Designing a Minibinder for Peptidoglycan-Recognition Protein SC2

How does a small protein hold a surface that is greasy in one place, charged in another and bare backbone in a third? That is the problem posed by peptidoglycan-recognition protein SC2 from Drosophila simulans, a relative of the proteins that sense bacterial cell walls. The sequence used here may be one domain of it.

Target sequence: VTIVSKSEWGGRSATSKTSLASYLSYAVIHHTAGNYCSTKAACITQLKNIQAYHMDSLGWADIGYNFLIGGDGNVYEGRGWNVMGAHATNWNSKSIGISFLGNYNTNTLTSAQITAAKGLLSDAVSRGQIVSGYILYGHRQVGSTECPGTNIWNEIRTWSNWKA

The site combines a helical stretch, from Tyr53 to Leu58, with loops that carry Trp60, Arg79 and the run from Ala88 to Asn92. Leu58 and Trp60 offer greasy surface, Asp56 and Arg79 carry opposite charges, and the loops expose backbone groups that can hydrogen-bond. A binder has to satisfy all of these at once.

The starting point is a minibinder of 86 residues.

Starting binder sequence: MKVDYPNLSVAEQNAFFRAILRELGIEIEEGSYPVQVVIYIRNSSGRFVPTQHRPVEREDAERIRRALLARLDPADVRVAIEPARH

In its modelled complex, binder Glu30 sits in a loop, forms a salt bridge with target Arg79, hydrogen-bonds to the backbone of Ala61 and lies against Trp60 and Ala86. Nearby, the backbone of binder Ser32 bonds to target Thr89, which binder Tyr33 also touches. On a strand, binder His53 bonds to target Ser57, while Arg54 and Pro55 rest on Leu58. Binder Val10, on the first helix, meets Asp56, and binder Arg85 meets Tyr53.

Everything here is computed: a prediction model supplies the structures, and its score for the interface, not a laboratory test, decides which version counts as better.

Each candidate below is compared with the template, meaning the best design so far. What happens if the strand residue that lies on target Leu58 keeps its positive charge but changes shape, as in Arg54Lys? The candidate is a far poorer predicted binder, and the template stays as it is. Arginine rests on Leu58, whereas the model with lysine gives no pose firm enough to interpret. Charge alone, it seems, does not replace arginine's broader head group.

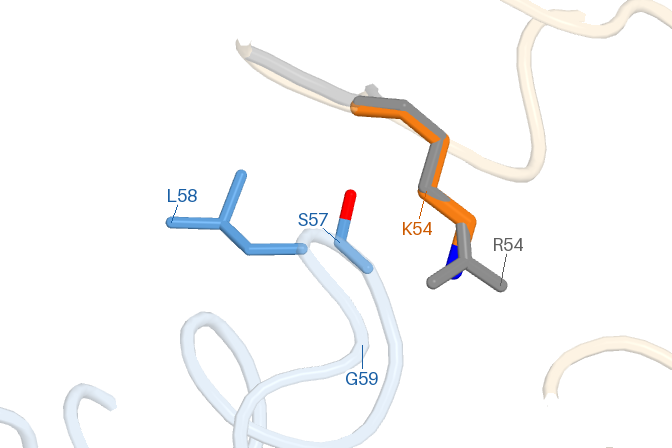
Arg54Lys on the binder, laid onto the earlier design's pose, with the old side chain in gray, the new one in orange and target Ser57, Leu58 and Gly59 in blue. Only one of the repeated predictions is pictured each time, with dashes for its possible hydrogen bonds; a bond that most other predictions lack is treated as absent in the text.

Now consider a strand residue with no steady contact to the target. What does Gln36Ala do? It is predicted to improve binding, and it joins the template. Neither side chain touches the target steadily, so any effect is indirect. Elsewhere, binder Asn14 now hydrogen-bonds to the backbone of target Met55 and the backbone of binder His53 gains a bond to Ser57, though Arg54 loses its packing on Leu58. These shifts may account for the gain, but the contacts don't show how the smaller alanine causes them.

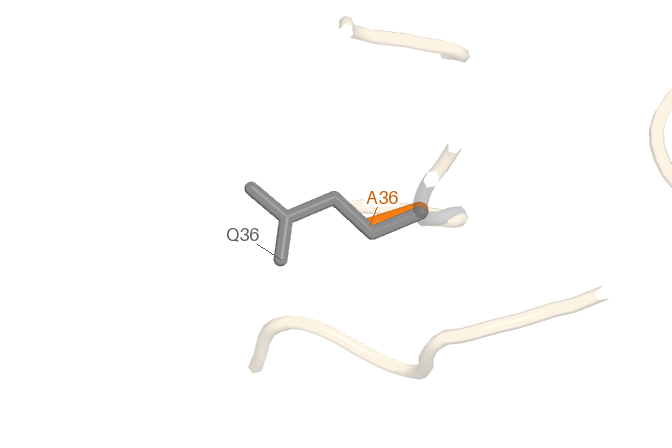
Gln36Ala on the binder, with no target residue close enough to be drawn.

Can a charge on the first helix matter if it doesn't reach the target? Gln13Arg tests this, and the candidate comes out far ahead in the prediction, so arginine is carried forward. Residue 13 has no steady target contact before or after. What changes is binder Gln52, whose side chain now hydrogen-bonds to the backbone of target Asp56 and packs against Ser57. That new contact is a plausible source of the gain, though the link to residue 13 remains unexplained.

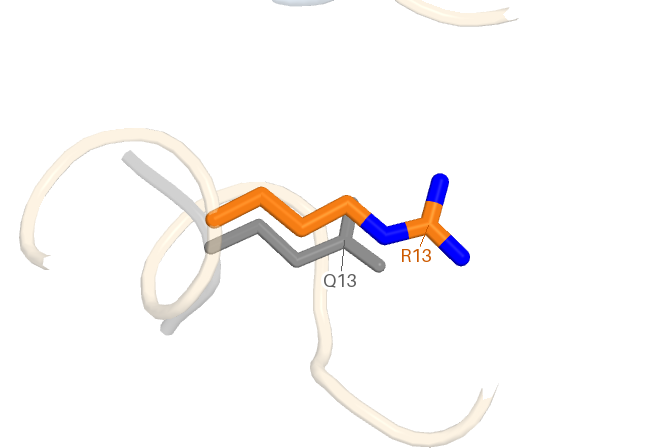
Gln13Arg on the binder's first helix, with no target residue close enough to be drawn.

What if a charge is reversed on a strand, away from any steady target contact, as in Arg47Glu? The prediction is essentially unchanged, and the template keeps its arginine. Neither residue engages the target steadily, which fits a position where the sign of the charge matters little to binding.

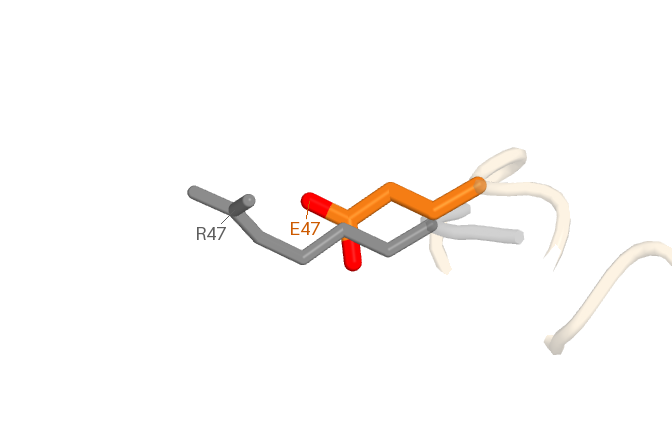
Arg47Glu on the binder, with no target residue close enough to be drawn.

Return to position 54, where arginine now has only loose contact with target Ser57, Leu58 and Gly59. Would a polar, uncharged side chain serve, as in Arg54Gln? It is predicted to be very harmful, and arginine stays. The model again gives no dependable placement for the new residue. Glutamine is shorter and lacks the charge, and either loss could contribute.

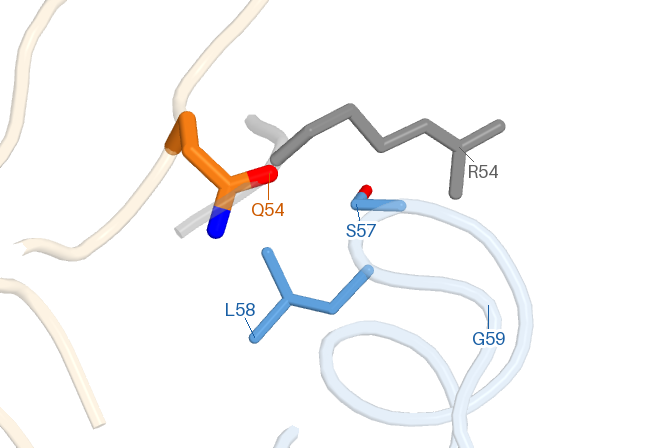
Arg54Gln on the binder, beside target Ser57, Leu58 and Gly59.

What does a rigid residue do on the first helix, where binder Val10 lies against target Asp56? With Val10Pro, the candidate is a better predicted binder, and proline enters the template. Yet the listed contact is the same: proline also packs on Asp56. The contacts therefore don't explain the improvement.

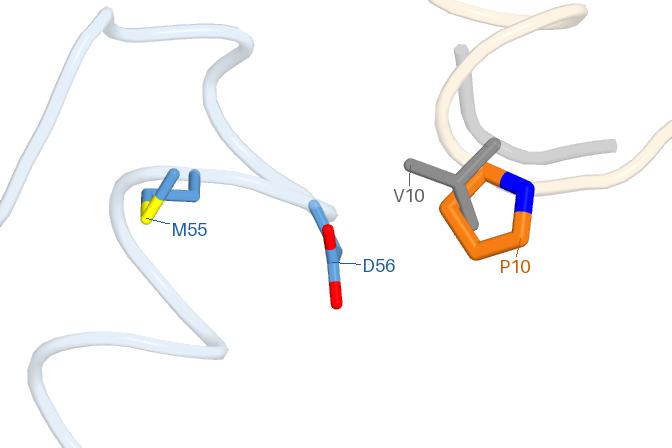
Val10Pro on the binder's first helix, beside target Met55 and Asp56.

The template has changed since lysine was tried at position 54. Does Arg54Lys fare differently now? It is still predicted to impair binding, though by a smaller margin than before, and arginine is retained. This time lysine has a clear contact, a hydrogen bond to the backbone of target Ser57, but binder Gln52 loses its packing on that same residue. One new bond apparently doesn't repay what arginine provides.

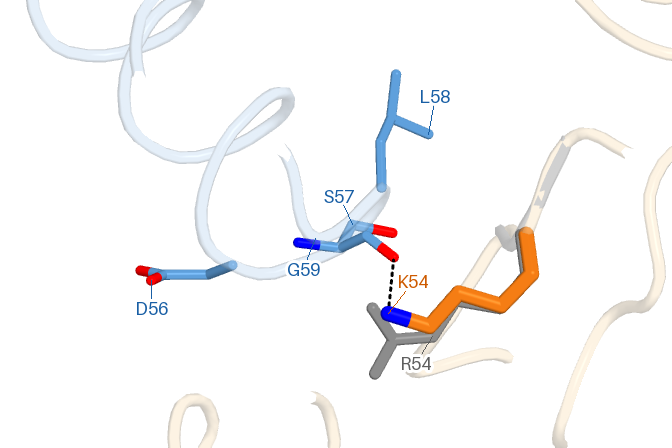
Arg54Lys on the updated binder, beside target Asp56, Ser57, Leu58 and Gly59.

In the current template, binder Glu29 sits in a loop, packs on target Thr89 and hydrogen-bonds both to the backbone of Asn90 and to Asn92. Could another polar residue do this work, as in Glu29His? The candidate comes out behind in the prediction, so glutamate stays. Histidine makes none of those contacts steadily. Nearby, the backbone bond from binder Glu30 to Asn92 and the packing of binder Tyr33 on Thr89 also disappear. Losing glutamate's negative charge is a likely part of the cause.

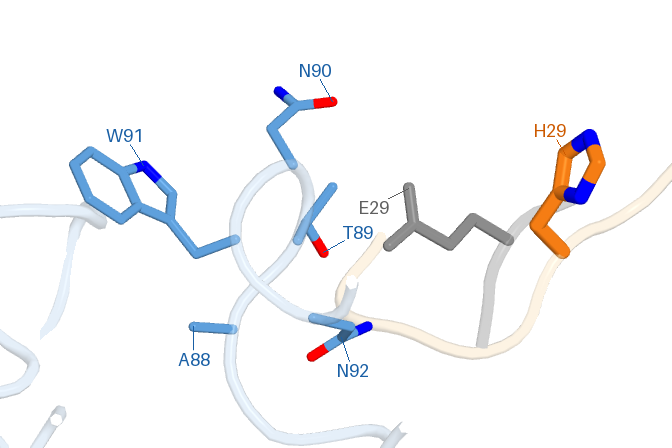
Glu29His on the binder, beside target Ala88, Thr89, Asn90, Trp91 and Asn92.

Is proline itself essential at position 10, or will a small polar residue do? Pro10Asn leaves the prediction about where it was, and the template keeps proline. Asparagine still packs on target Asp56, so the listed contact survives. The position seems to tolerate either residue.

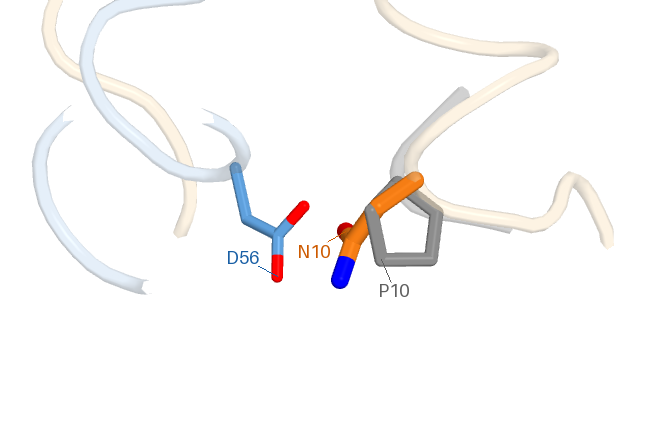
Pro10Asn on the binder's first helix, beside target Asp56.

Binder Gln52 now hydrogen-bonds to the backbone of target Asp56 and packs on Ser57. Would a longer, positively charged side chain suit a spot so near an acidic residue? Gln52Arg is a large predicted loss, and glutamine remains. No reliable pose emerges for the arginine, so its contacts can't be read. Its greater bulk may fit poorly where glutamine already fits, and the nearby acid doesn't rescue it.

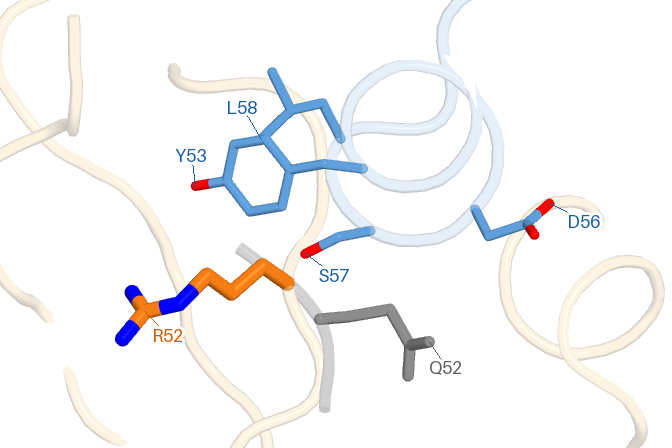
Gln52Arg on the binder, laid onto the earlier design's pose beside target Tyr53, Asp56, Ser57 and Leu58.

If negative charge is what counts at position 29, should the shorter acid work as well? Glu29Asp answers that: it is predicted to impair binding, and glutamate is kept. Aspartate retains the charge but has no steady contact with Thr89, Asn90 or Asn92 on the target. The simplest inference is reach, since aspartate is one carbon shorter.

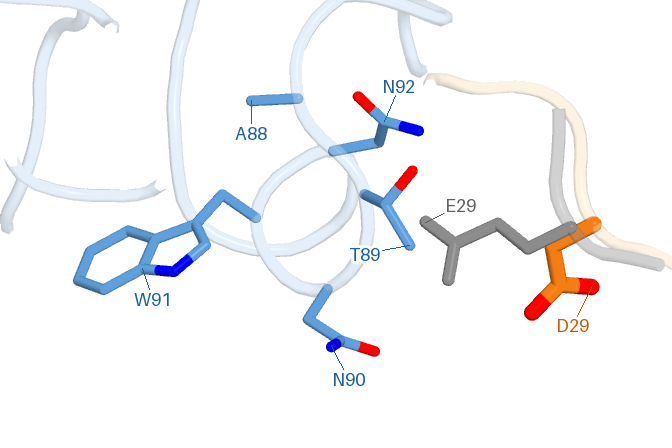
Glu29Asp on the binder, beside target Ala88, Thr89, Asn90, Trp91 and Asn92.

At the binder's end, His86 packs on target Ala33. Might a greasy side chain do better against that small greasy residue, as in His86Leu? The candidate is a poorer predicted binder, and histidine stays. Leucine loses Ala33 and only grazes Thr32, while binder Gln52 gives up its packing on Ser57. A greasy residue appears to gain little here.

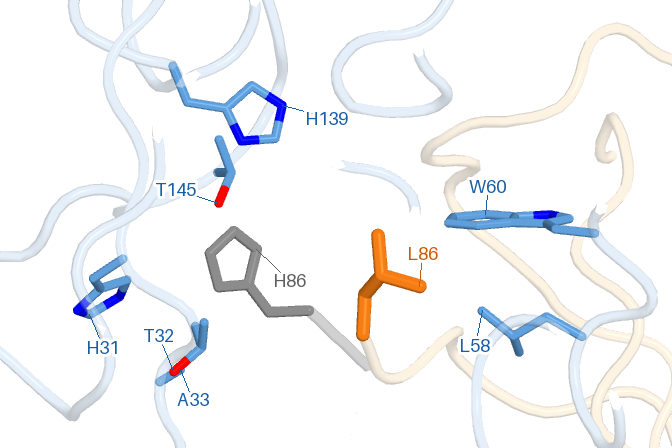
His86Leu at the end of the binder, beside target residues including Thr32, Ala33, Leu58 and Trp60.

What does the side chain of binder His53 add, given that its backbone already bonds to target Ser57? His53Leu removes the imidazole ring, and the substitution is predicted to be harmful, so the template is unchanged. The backbone bonds to Ser57 persist, but the side chain's own bond to Ser57 and its packing on target Tyr53 are gone. Leucine can't hydrogen-bond through its side chain, which offers a reasonable explanation.

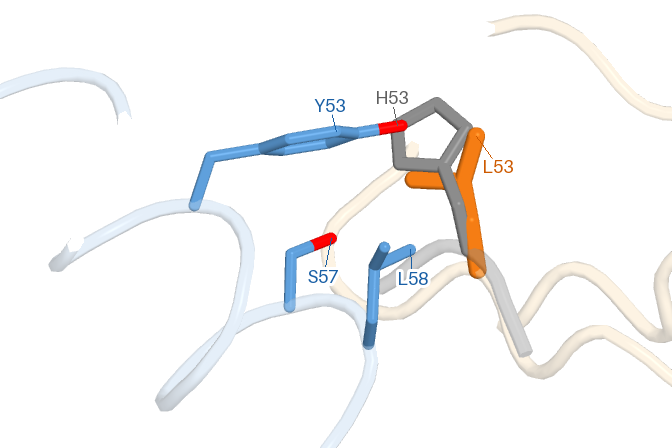
His53Leu on the binder strand, beside target Tyr53, Ser57 and Leu58.

Back at position 86, could a differently branched greasy residue find a better surface? His86Ile does find new neighbours, packing on target Leu58 and Trp60 in place of Ala33. Even so, it is predicted to impair binding, and histidine is retained. Greasy contact, then, is not enough by itself, and the contacts don't say what outweighs it.

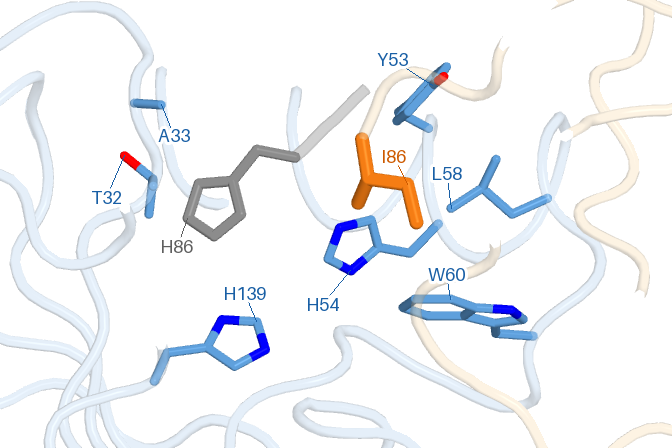
His86Ile at the end of the binder, beside target residues including Ala33, Tyr53, Leu58 and Trp60.

And a small polar residue in the same place? His86Thr is predicted to be harmless, with no real change either way, and the template stays put. Threonine makes no steady contact with the target, so histidine's packing on Ala33 seems dispensable. Set beside leucine and isoleucine, this suggests that a polar side chain is better tolerated here than a greasy one.

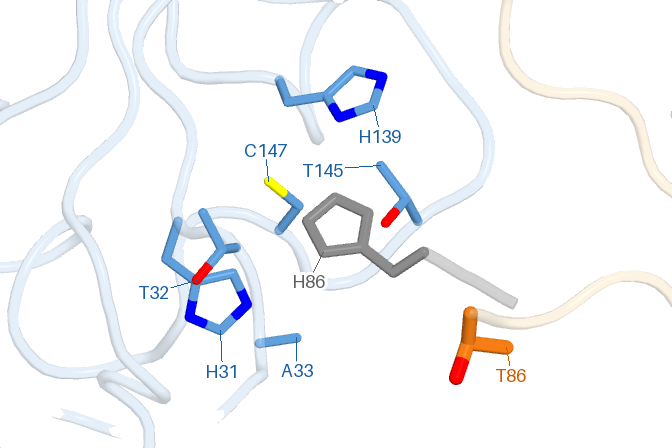
His86Thr at the end of the binder, beside target residues including Thr32, Ala33, His139 and Thr145.

What if binder residue 29 loses both charge and polarity, as in Glu29Leu? The candidate falls far behind in the prediction, and glutamate stays. Leucine makes no steady contact, and binder Tyr33 again loses Thr89, although binder Arg54 regains packing on Leu58. A greasy side chain can't replace glutamate's hydrogen bonds to Asn90 and Asn92.

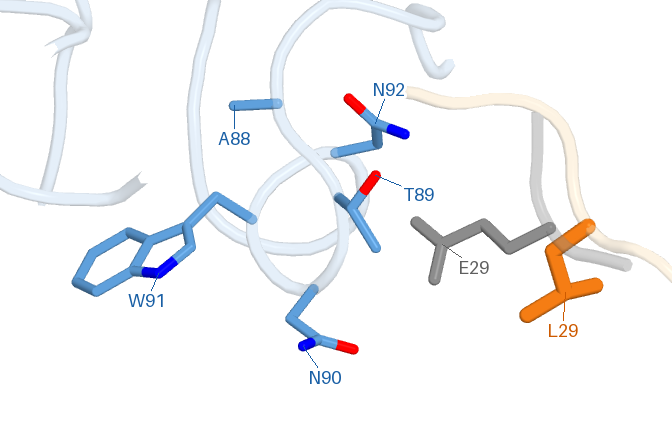
Glu29Leu on the binder, beside target Ala88, Thr89, Asn90, Trp91 and Asn92.

Finally, could an aromatic ring at position 54 make more of target Leu58? Arg54Tyr does pack on Leu58, but it is predicted to be very harmful, and arginine is kept. There are gains elsewhere, as binder Asn14 bonds to the backbone of Asp56 and binder Arg18 to that of Gly59. Against them, binder Glu29 loses all its contacts with Thr89, Asn90 and Asn92, which may explain much of the drop.

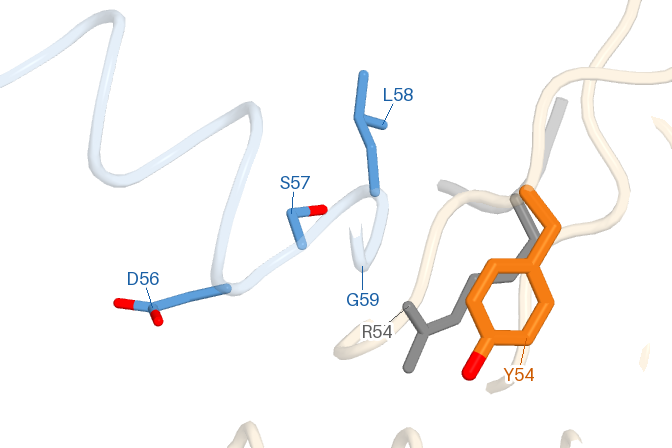
Arg54Tyr on the binder, beside target Asp56, Ser57, Leu58 and Gly59.

Which design stands at the end? It is the template carrying Val10Pro/Gln13Arg/Gln36Ala, predicted to be a far better binder than the starting design.

Final binder sequence: MKVDYPNLSPAERNAFFRAILRELGIEIEEGSYPVAVVIYIRNSSGRFVPTQHRPVEREDAERIRRALLARLDPADVRVAIEPARH

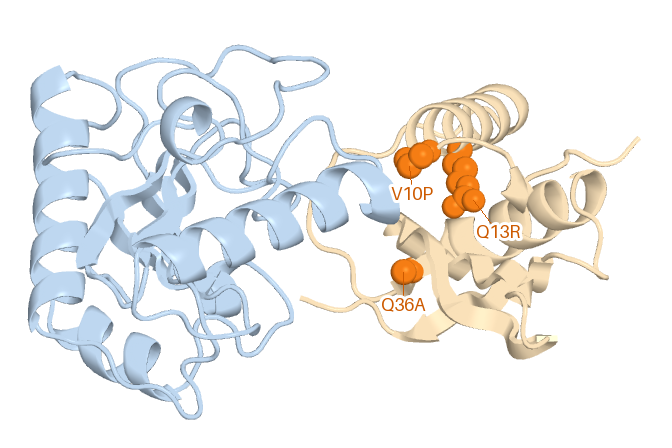
The whole final complex, with the target in pale blue, the binder in pale orange and the side chains that differ from the start shown as orange spheres.

So what does this target want from a binder? The predictions favor a glutamate at binder position 29, long enough to reach Asn90 and Asn92 and charged as well; a shorter acid, histidine and leucine all fare worse. Beside it, Glu30 pairs with Arg79 and also meets Trp60, though no substitution tests it. Along the strand, they favor glutamine at 52 over arginine, and histidine at 53, whose side chain adds to what the backbone gives Ser57. Arginine is favored at 54 over lysine, glutamine and tyrosine, even though its own contacts are too loose to explain why.

Other positions are more forgiving. At 10, proline is favored over valine, with asparagine about equal. At 86, histidine and threonine are equivalent, while leucine and isoleucine are best avoided. Arginine at 13 and alanine at 36 help in the prediction without touching the target, a reminder that a substitution can act through its neighbours. The broader caution is that a new contact is no guarantee: added packing on Leu58 or Trp60 doesn't pay if polar contacts elsewhere are lost, and sometimes fails for reasons the contacts don't reveal.